# Varying a minibinder against the enamine deaminase RidA

Target, bacterial RidA: MSKRQNFNPGPRAERYHNDLHFSTATRVGDLIWVSGQVGIDPATSAPADGIEAQARFAFDGVKQALEAAGSSMDNILELLTYHTDMARDGETFGRVKDEYIKEPYPCWTGIGVTHLARPELLCEVRVVAYAND

Starting binder: MEILKIELIEHQGKRIAKAIFKDKKGKERKGRLLPRKDEDGNPYFLNNVVPLEGPDDIDAYYSTKPVSDTENLSEEEMEEIFLELLEEFDKKH

Computed backbone of the complex, before any changes:
Amino acid sequence: MSKRQNFNPGPRAERYHNDLHFSTATRVGDLIWVSGQVGIDPATSAPADGIEAQARFAFDGVKQALEAAGSSMDNILELLTYHTDMARDGETFGRVKDEYIKEPYPCWTGIGVTHLARPELLCEVRVVAYAND
Amino acid sequence: MEILKIELIEHQGKRIAKAIFKDKKGKERKGRLLPRKDEDGNPYFLNNVVPLEGPDDIDAYYSTKPVSDTENLSEEEMEEIFLELLEEFDKKH
């Protein structure tokens, strides 16, 4: 139960692993770390239009990563979120978050940043979770 | 640059343009023309060029073009804008 496992679900995660050398999720025993997920629409390979859509894609990415690692959105212990404009986007982001994250609530730190990896990206979501099994 | 396929489709309630093309080096790529609005509500197109295989934002090229309207253009007008942006990509790469 001590050996680290890595999870890279889907072709974008596989490219990140092979070309940028990181894993989408790592697991040791019952603990799972998920790399920051962003609001890229997989149908266009571009950031989605606006904070609501981007937040949904980011949380969908977290969900997919956790499920690949043997966990679920219900098992999130820690939520880290990064925002390019918290004053503009905070309320809408919070409403989307509440659609994905229910009781018991994780601890949460939200941070304003000047830029994410692409200029049109508005948010990024990173979590730590525990496994179901 | 050689256009292999170009089409307009609806995606999430908005009309977008998509292309498959071969650049001047013979590499096959996908292009997308996506309608956007800036913070002041001014319309523009985002052009996105990626490798043909796999959605890969790592290797994506982006450019933008301000326009007076993204929603009421004819198919021919959208295709003309898109082809101009793809030619600009091909000249630079």

All structures and outcomes here are computed predictions, not experimental measurements.

## Trial 1: K14R/D59Y

The binder's K14 and D59 form salt bridges with target D49 and R15, respectively. Checked in silico, K14R/D59Y looks like a downgrade from the starting design. The variant has no reliable placement, but since arginine keeps the charge at 14, I suspect the missing carboxylate at 59.

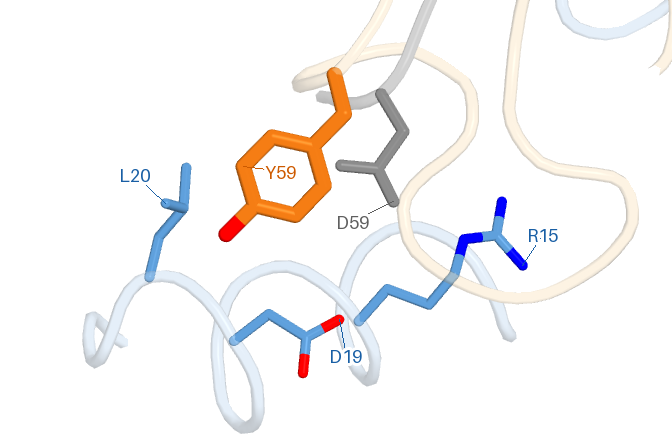
D59Y near target R15, D19 and L20, with the old side chain gray, the new one orange and target residues blue. The close-ups each come from a single predicted structure, whose polar contacts are dashed; the text goes by what most predictions agree on, which may be fewer bonds.

## Trial 2: D57A/I58F

In the same loop as D59, D57 pairs with target R12, hydrogen-bonds to Y16 and R118, and touches I40, while binder I58 rests against target R15, Y16 and L20. Introduced into the starting design, D57A/I58F produces a large loss in predicted binding. No convincing complex forms. Alanine cannot pair with arginine and phenylalanine may be too bulky, so either could be responsible.

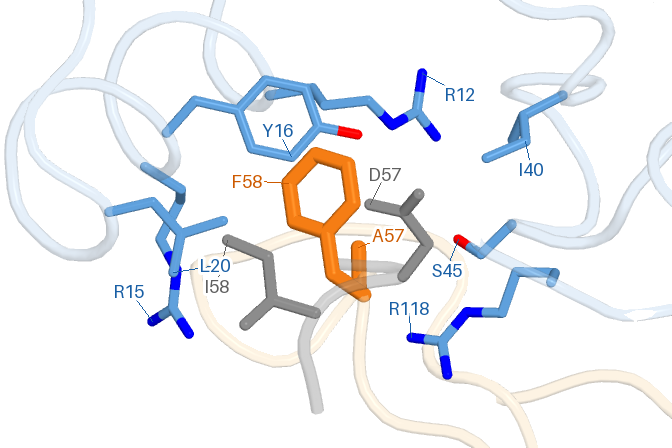
D57A/I58F laid onto the earlier pose, near target R12, R15, Y16 and L20.

## Trial 3: H11K/D56S

Binder H11 hydrogen-bonds to target D41, and binder D56 forms a salt bridge with target R15. As I read the prediction, H11K/D56S is a major loss for binding. The binding mode is uncertain. Lysine might seem a natural partner for aspartate, but it may miss the histidine's geometry, and serine gives up a charge pair.

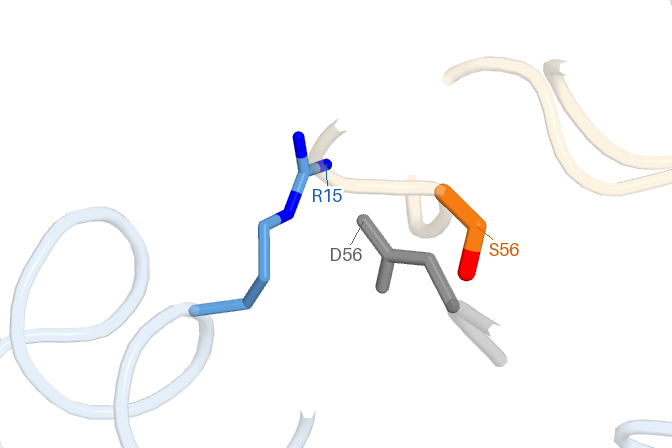
D56S superimposed on the earlier pose, beside target R15.

## Trial 4: R36L/D59E

Binder R36 hydrogen-bonds to the target's P47 backbone and pairs with its D49; binder D59 pairs with target R15. By the model's reckoning, R36L/D59E is a far weaker binder than the starting design. It finds no dependable orientation. Leucine can make neither of arginine's polar contacts, which seems the likelier cause, although glutamate's extra length may also matter.

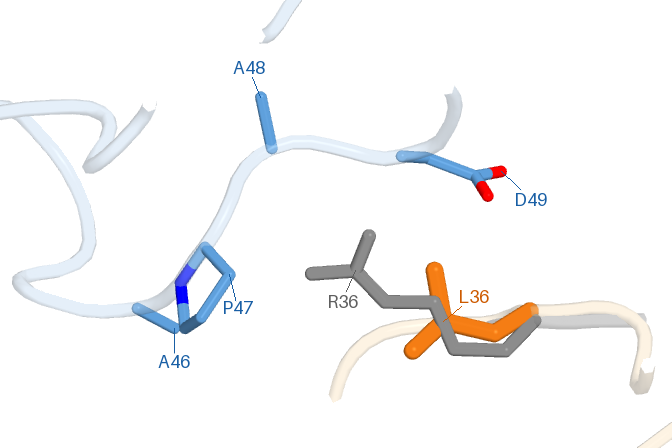
R36L on the earlier pose, alongside target A46, P47, A48 and D49.

## Trial 5: E39Q/D56G

Binder E39 pairs with target R88 but also lies near the target's like-charged D85, while binder D56 pairs with target R15. The E39Q/D56G variant is predicted to bind more strongly than the start and becomes the best design so far.

Q39 only grazes target R88, as G56 does target S45. However, binder P55 now settles against target R12 and R15 and makes a backbone hydrogen bond to S45. Glycine's flexibility may reseat the loop while glutamine relieves repulsion; the two effects cannot be separated.

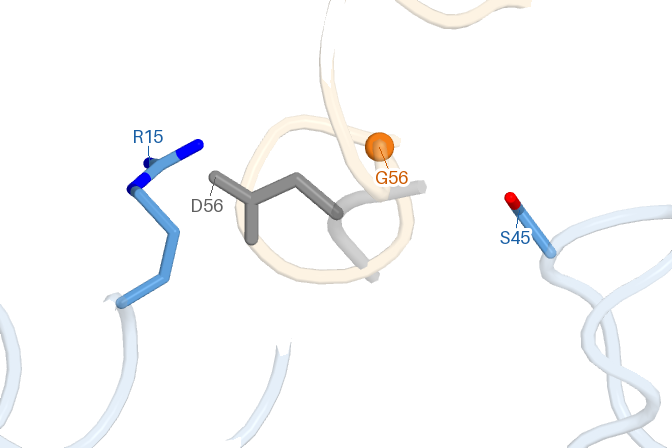
D56G with target R15 and S45.

## Trial 6: D57F/Y62E

Binder D57 now contacts target R12, Y16 and S45. Binder Y62 hydrogen-bonds to the target's S45 backbone and lies against its A46, P47 and R118. Tested in silico, D57F/Y62E looks like a severe downgrade. No trustworthy arrangement emerges, plausibly because a salt bridge and an aromatic packing surface disappear together.

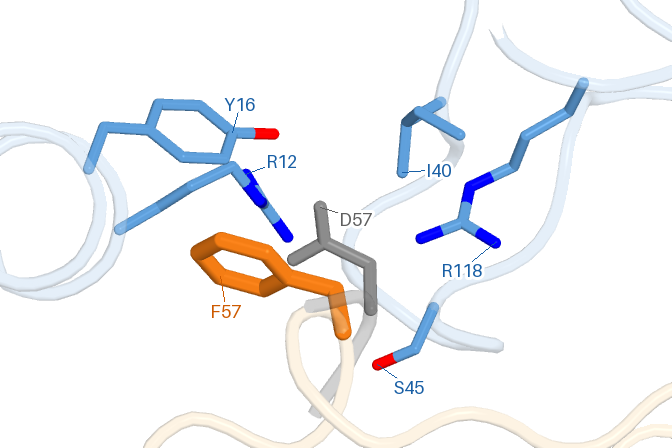
D57F overlaid on the earlier pose, among target R12, Y16, I40, S45 and R118.

## Trial 7: K14L/R36K

Binder K14 and R36 both meet target D49, and R36 also bonds to the target's P47 backbone. Introduced into the best design so far, K14L/R36K produces a steep loss in modelled binding. The docking is unresolved. Leucine removes a positive charge, and lysine at 36 may lack arginine's reach to the backbone.

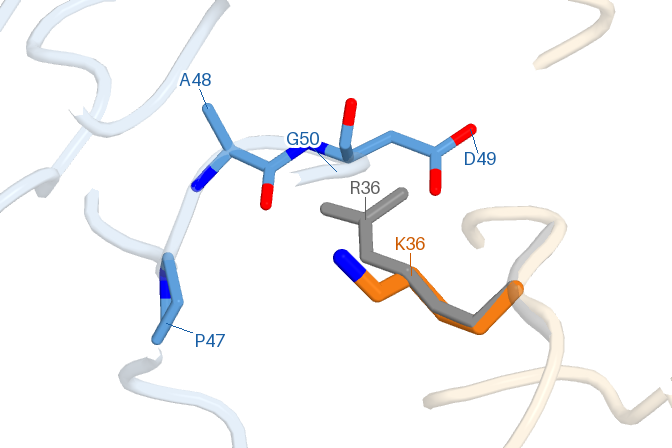
R36K on the earlier pose, next to target P47, A48, D49 and G50.

## Trial 8: D57F/D59R

The binder's D57 and D59 pair with target R12 and R15, respectively. To my eye, D57F/D59R is a heavy loss for predicted binding. There is no credible complex to inspect, but removing two acids and presenting arginine to a positively charged helix probably spoils the charge match.

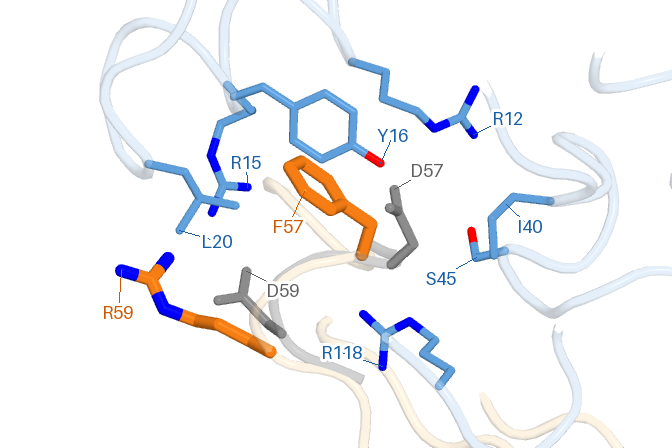
D57F/D59R laid onto the earlier pose, near target R12, R15, Y16 and L20.

## Trial 9: K14Y/D57T

Binder K14 pairs with target D49, while binder D57 engages target R12, Y16 and S45. The model rates K14Y/D57T a much weaker binder than the best design so far. It cannot be placed with confidence. Both replacements can hydrogen-bond, but neutral hydroxyls are presumably poor substitutes for two salt bridges.

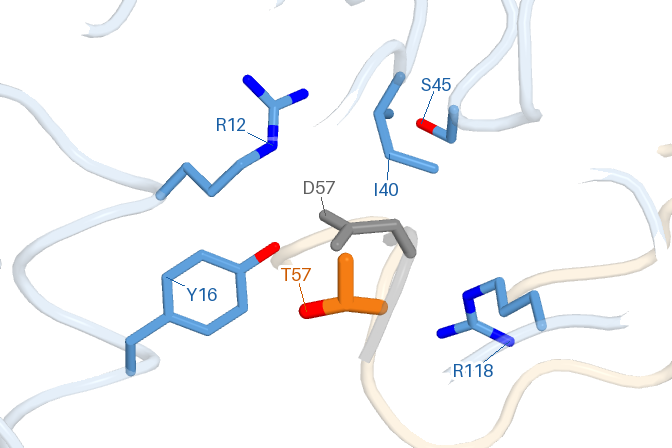
D57T on the earlier pose, surrounded by target R12, Y16, I40, S45 and R118.

## Trial 10: P35V/G56S

Binder P35 and G56 make only glancing contact with target D49 and S45, respectively. The P35V/G56S variant is expected to bind far more weakly than the best design so far. No clear binding mode remains, and such light contacts do not explain why. Backbone shape may matter, since proline restricts it and glycine permits turns that serine disfavors.

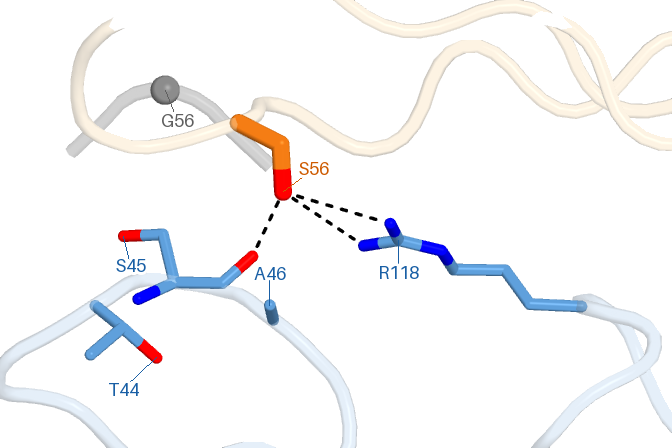
G56S near target T44, S45, A46 and R118.

## Trial 11: R32F/Y62T

Binder R32 brushes target A43 and T44, while binder Y62 contacts target S45, A46, P47 and R118. Checked in silico, R32F/Y62T looks like a large upgrade, and it joins E39Q/D56G in the best design so far.

F32 lies against target T44, and T62 scarcely reaches target R118. Binder N48 gains hydrogen bonds to the target's S45 backbone and R118, while binder P55 loses its bond to S45. The ring may suit threonine's methyl group, and a smaller residue at 62 may let N48 approach, but neither mutation is tested alone.

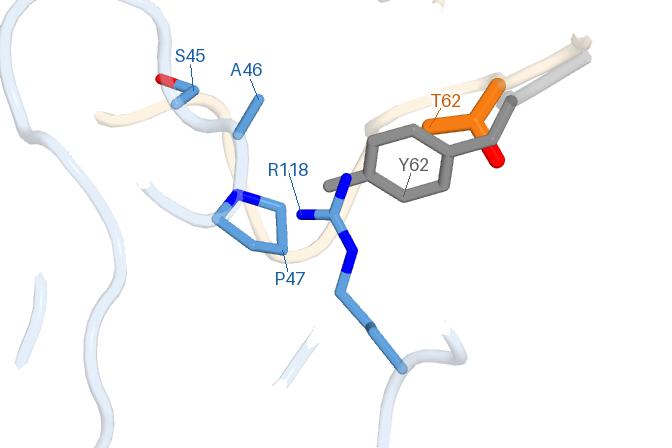
Y62T with target S45, A46, P47 and R118.

## Trial 12: I16S/P35Q

Binder I16 lightly touches target T44, as binder P35 does target D49. Added to the best design so far, I16S/P35Q produces a loss in computed binding. S16 has no stable target contact, and Q35 still only skims D49. Binder H11 gains contact with target T44, and binder Q12 with target D49, so the contacts leave the loss unexplained. Perhaps the binder's strands are less well supported.

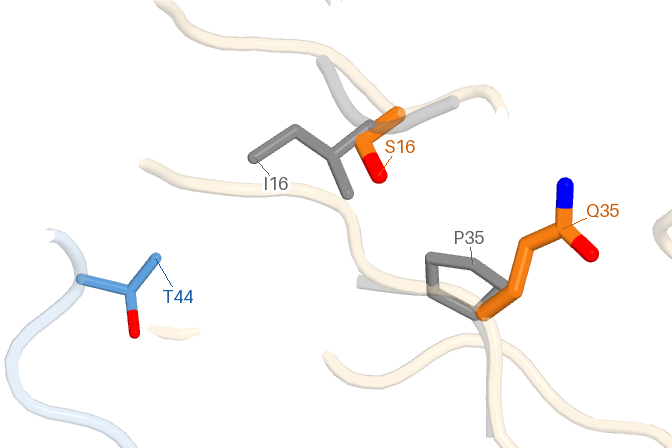
I16S/P35Q with target T44.

## Trial 13: F32W/D57R

Binder F32 rests on target T44, and binder D57 bonds to target R12 and Y16. The way I see it, F32W/D57R is a large predicted loss for binding. W32 keeps T44 and adds target S45 and the A43 backbone. R57 still touches Y16 but leaves R12 for target E124 and the G36 backbone, while binder I58 loses target R15. Charge reversal probably displaces the loop, at a cost the new bonds do not repay.

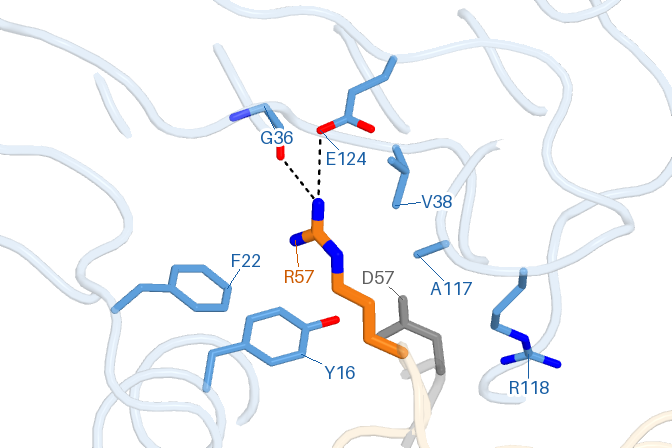
D57R near target Y16, G36 and E124, with the old binder laid onto the new pose.

## Trial 14: F32T/D59Y

Binder F32 covers target T44, and binder D59 pairs with target R15. By the model's estimate, F32T/D59Y binds more weakly than the best design so far. T32 stays on T44 and hydrogen-bonds to its backbone. Y59 trades the salt bridge for contact with target L20, binder P55 leaves target P11 and R12, and binder I58 leaves R15. I infer a looser hold on the target helix.

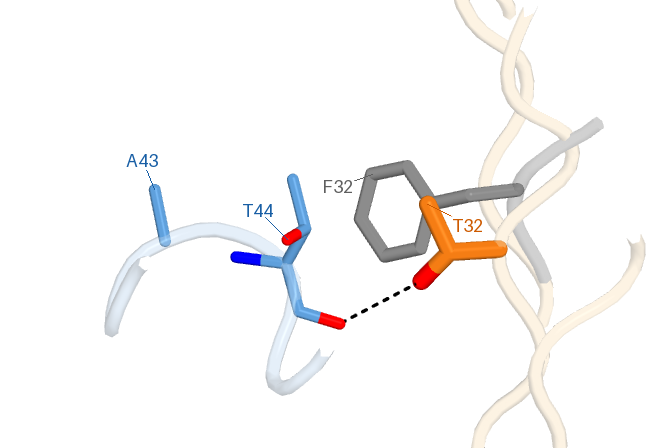
F32T beside target A43 and T44.

## Trial 15: H11E/L46H

Binder H11 hydrogen-bonds to target D41, and binder L46 leans on target E120. The H11E/L46H variant is a weaker predicted binder than the best design so far. H46 adds a hydrogen bond to E120, and binder Q12 reaches target F57. E11, however, sets one carboxylate against another at D41, a repulsion that likely outweighs those gains.

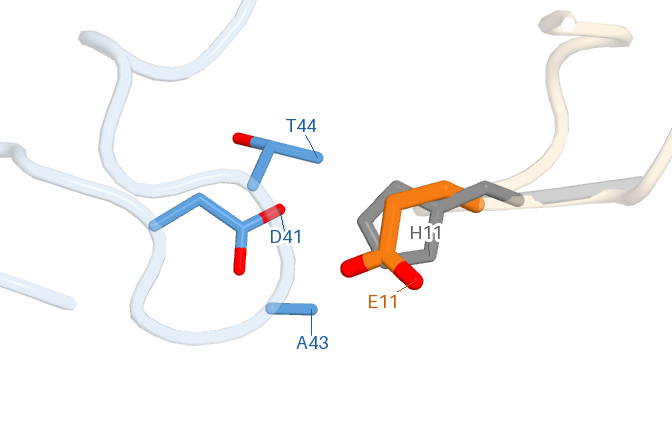
H11E with target D41, A43 and T44.

## Trial 16: L34E/R36H

Binder L34 sits against target T44, while binder R36 contacts target D49 and the P47 backbone. Assessed in silico, L34E/R36H looks like a downgrade. E34 retains T44 but brings negative charge near target D41, and H36 retains D49 but loses the backbone bond. These costs apparently exceed the value of new hydrogen bonds from binder K37 and T62 to target D49 and R118, respectively.

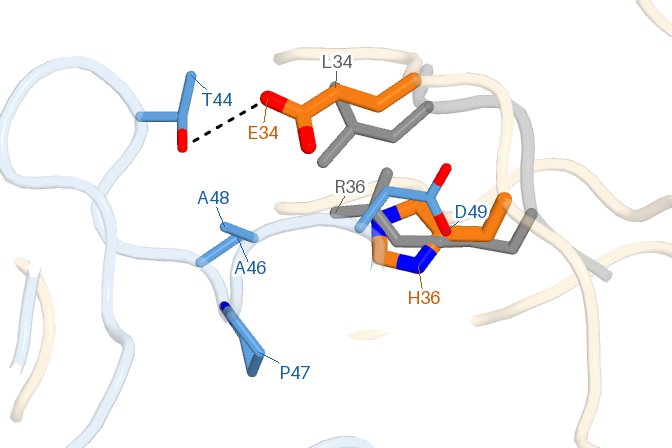
L34E/R36H along target T44, A46, P47, A48 and D49.

## Trial 17: N48Y/A60L

Binder N48 hydrogen-bonds to target R118 and the T44 and S45 backbone, while binder A60 just reaches R118. Placed in the best design so far, N48Y/A60L produces a sharp drop in predicted binding. Y48 keeps a bond to R118 and spreads over target S45, A46 and P47, but both backbone bonds vanish. L60 presses against R118, which also gains a salt bridge with binder D57. Added bulk seems unable to replace asparagine's precise polar fit.

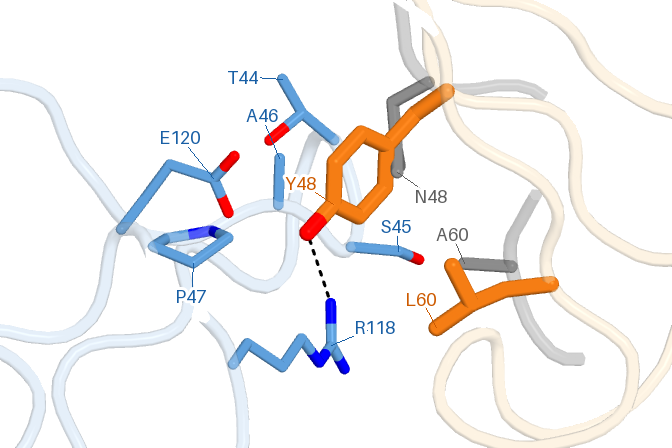
N48Y/A60L among target T44, S45, A46, P47 and R118.

## Trial 18: P55I/D57E

Binder P55 nestles against target P11 and R12, and binder D57 bonds to target R12 and Y16. As I read the model, P55I/D57E is a loss for binding. I55 contacts target R12, R15 and Y16, while E57 touches Y16 but makes neither of aspartate's bonds. Charge is preserved, so side-chain length or the loop's shape without proline may be responsible.

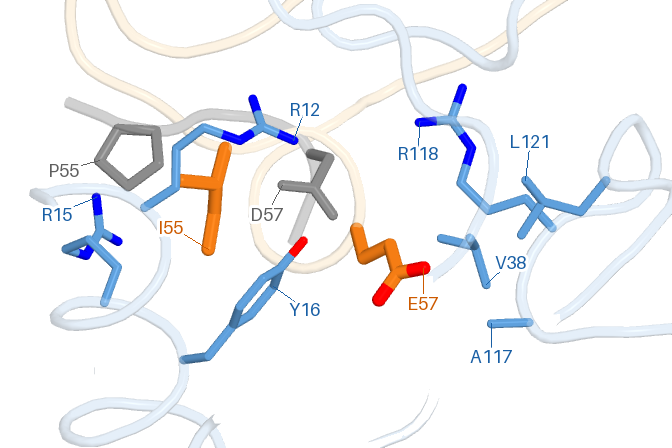
P55I/D57E near target R12, R15 and Y16, with the old binder laid onto the new pose.

## What the predictions favor against RidA

The overall best design comes from trial 11. It carries R32F/E39Q/D56G/Y62T and is predicted to bind far better than the start, with a confidently modelled interface.

Final binder: MEILKIELIEHQGKRIAKAIFKDKKGKERKGFLLPRKDQDGNPYFLNNVVPLEGPGDIDAYTSTKPVSDTENLSEEEMEEIFLELLEEFDKKH

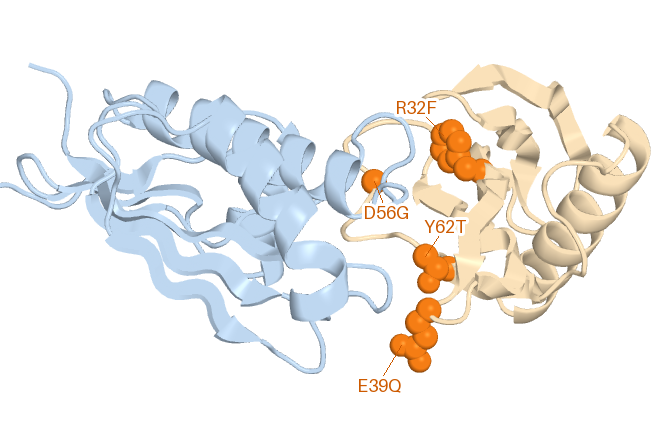
The final complex, with the target pale blue, the binder pale orange and the side chains changed by R32F/E39Q/D56G/Y62T as orange spheres.

Because the mutations all come in pairs, preferences at single positions are inferences. Against the target's R12, R15, Y16 and L20, the predictions favor a binder loop with short acids at 57 and 59, nonpolar packing from P55 and I58, and glycine at 56.

Along the target's D41 to D49 loop, they favor the binder's hydrophobic F32 and L34 over target T44, a hydrogen-bonding H11 at target D41, and positive K14 and R36 by target D49. Binder N48 and R36 hold that loop's backbone. A small residue at binder position 62 and a neutral one at 39 accompany the gains, and binder L46 rests on target E120.

The predictions argue against removing or lengthening the acids at 57 and 59, placing acids near target D41, and trading backbone hydrogen bonds for bulk. Several weaker variants gain contacts, so preserving the well-placed ones appears to matter more than adding others.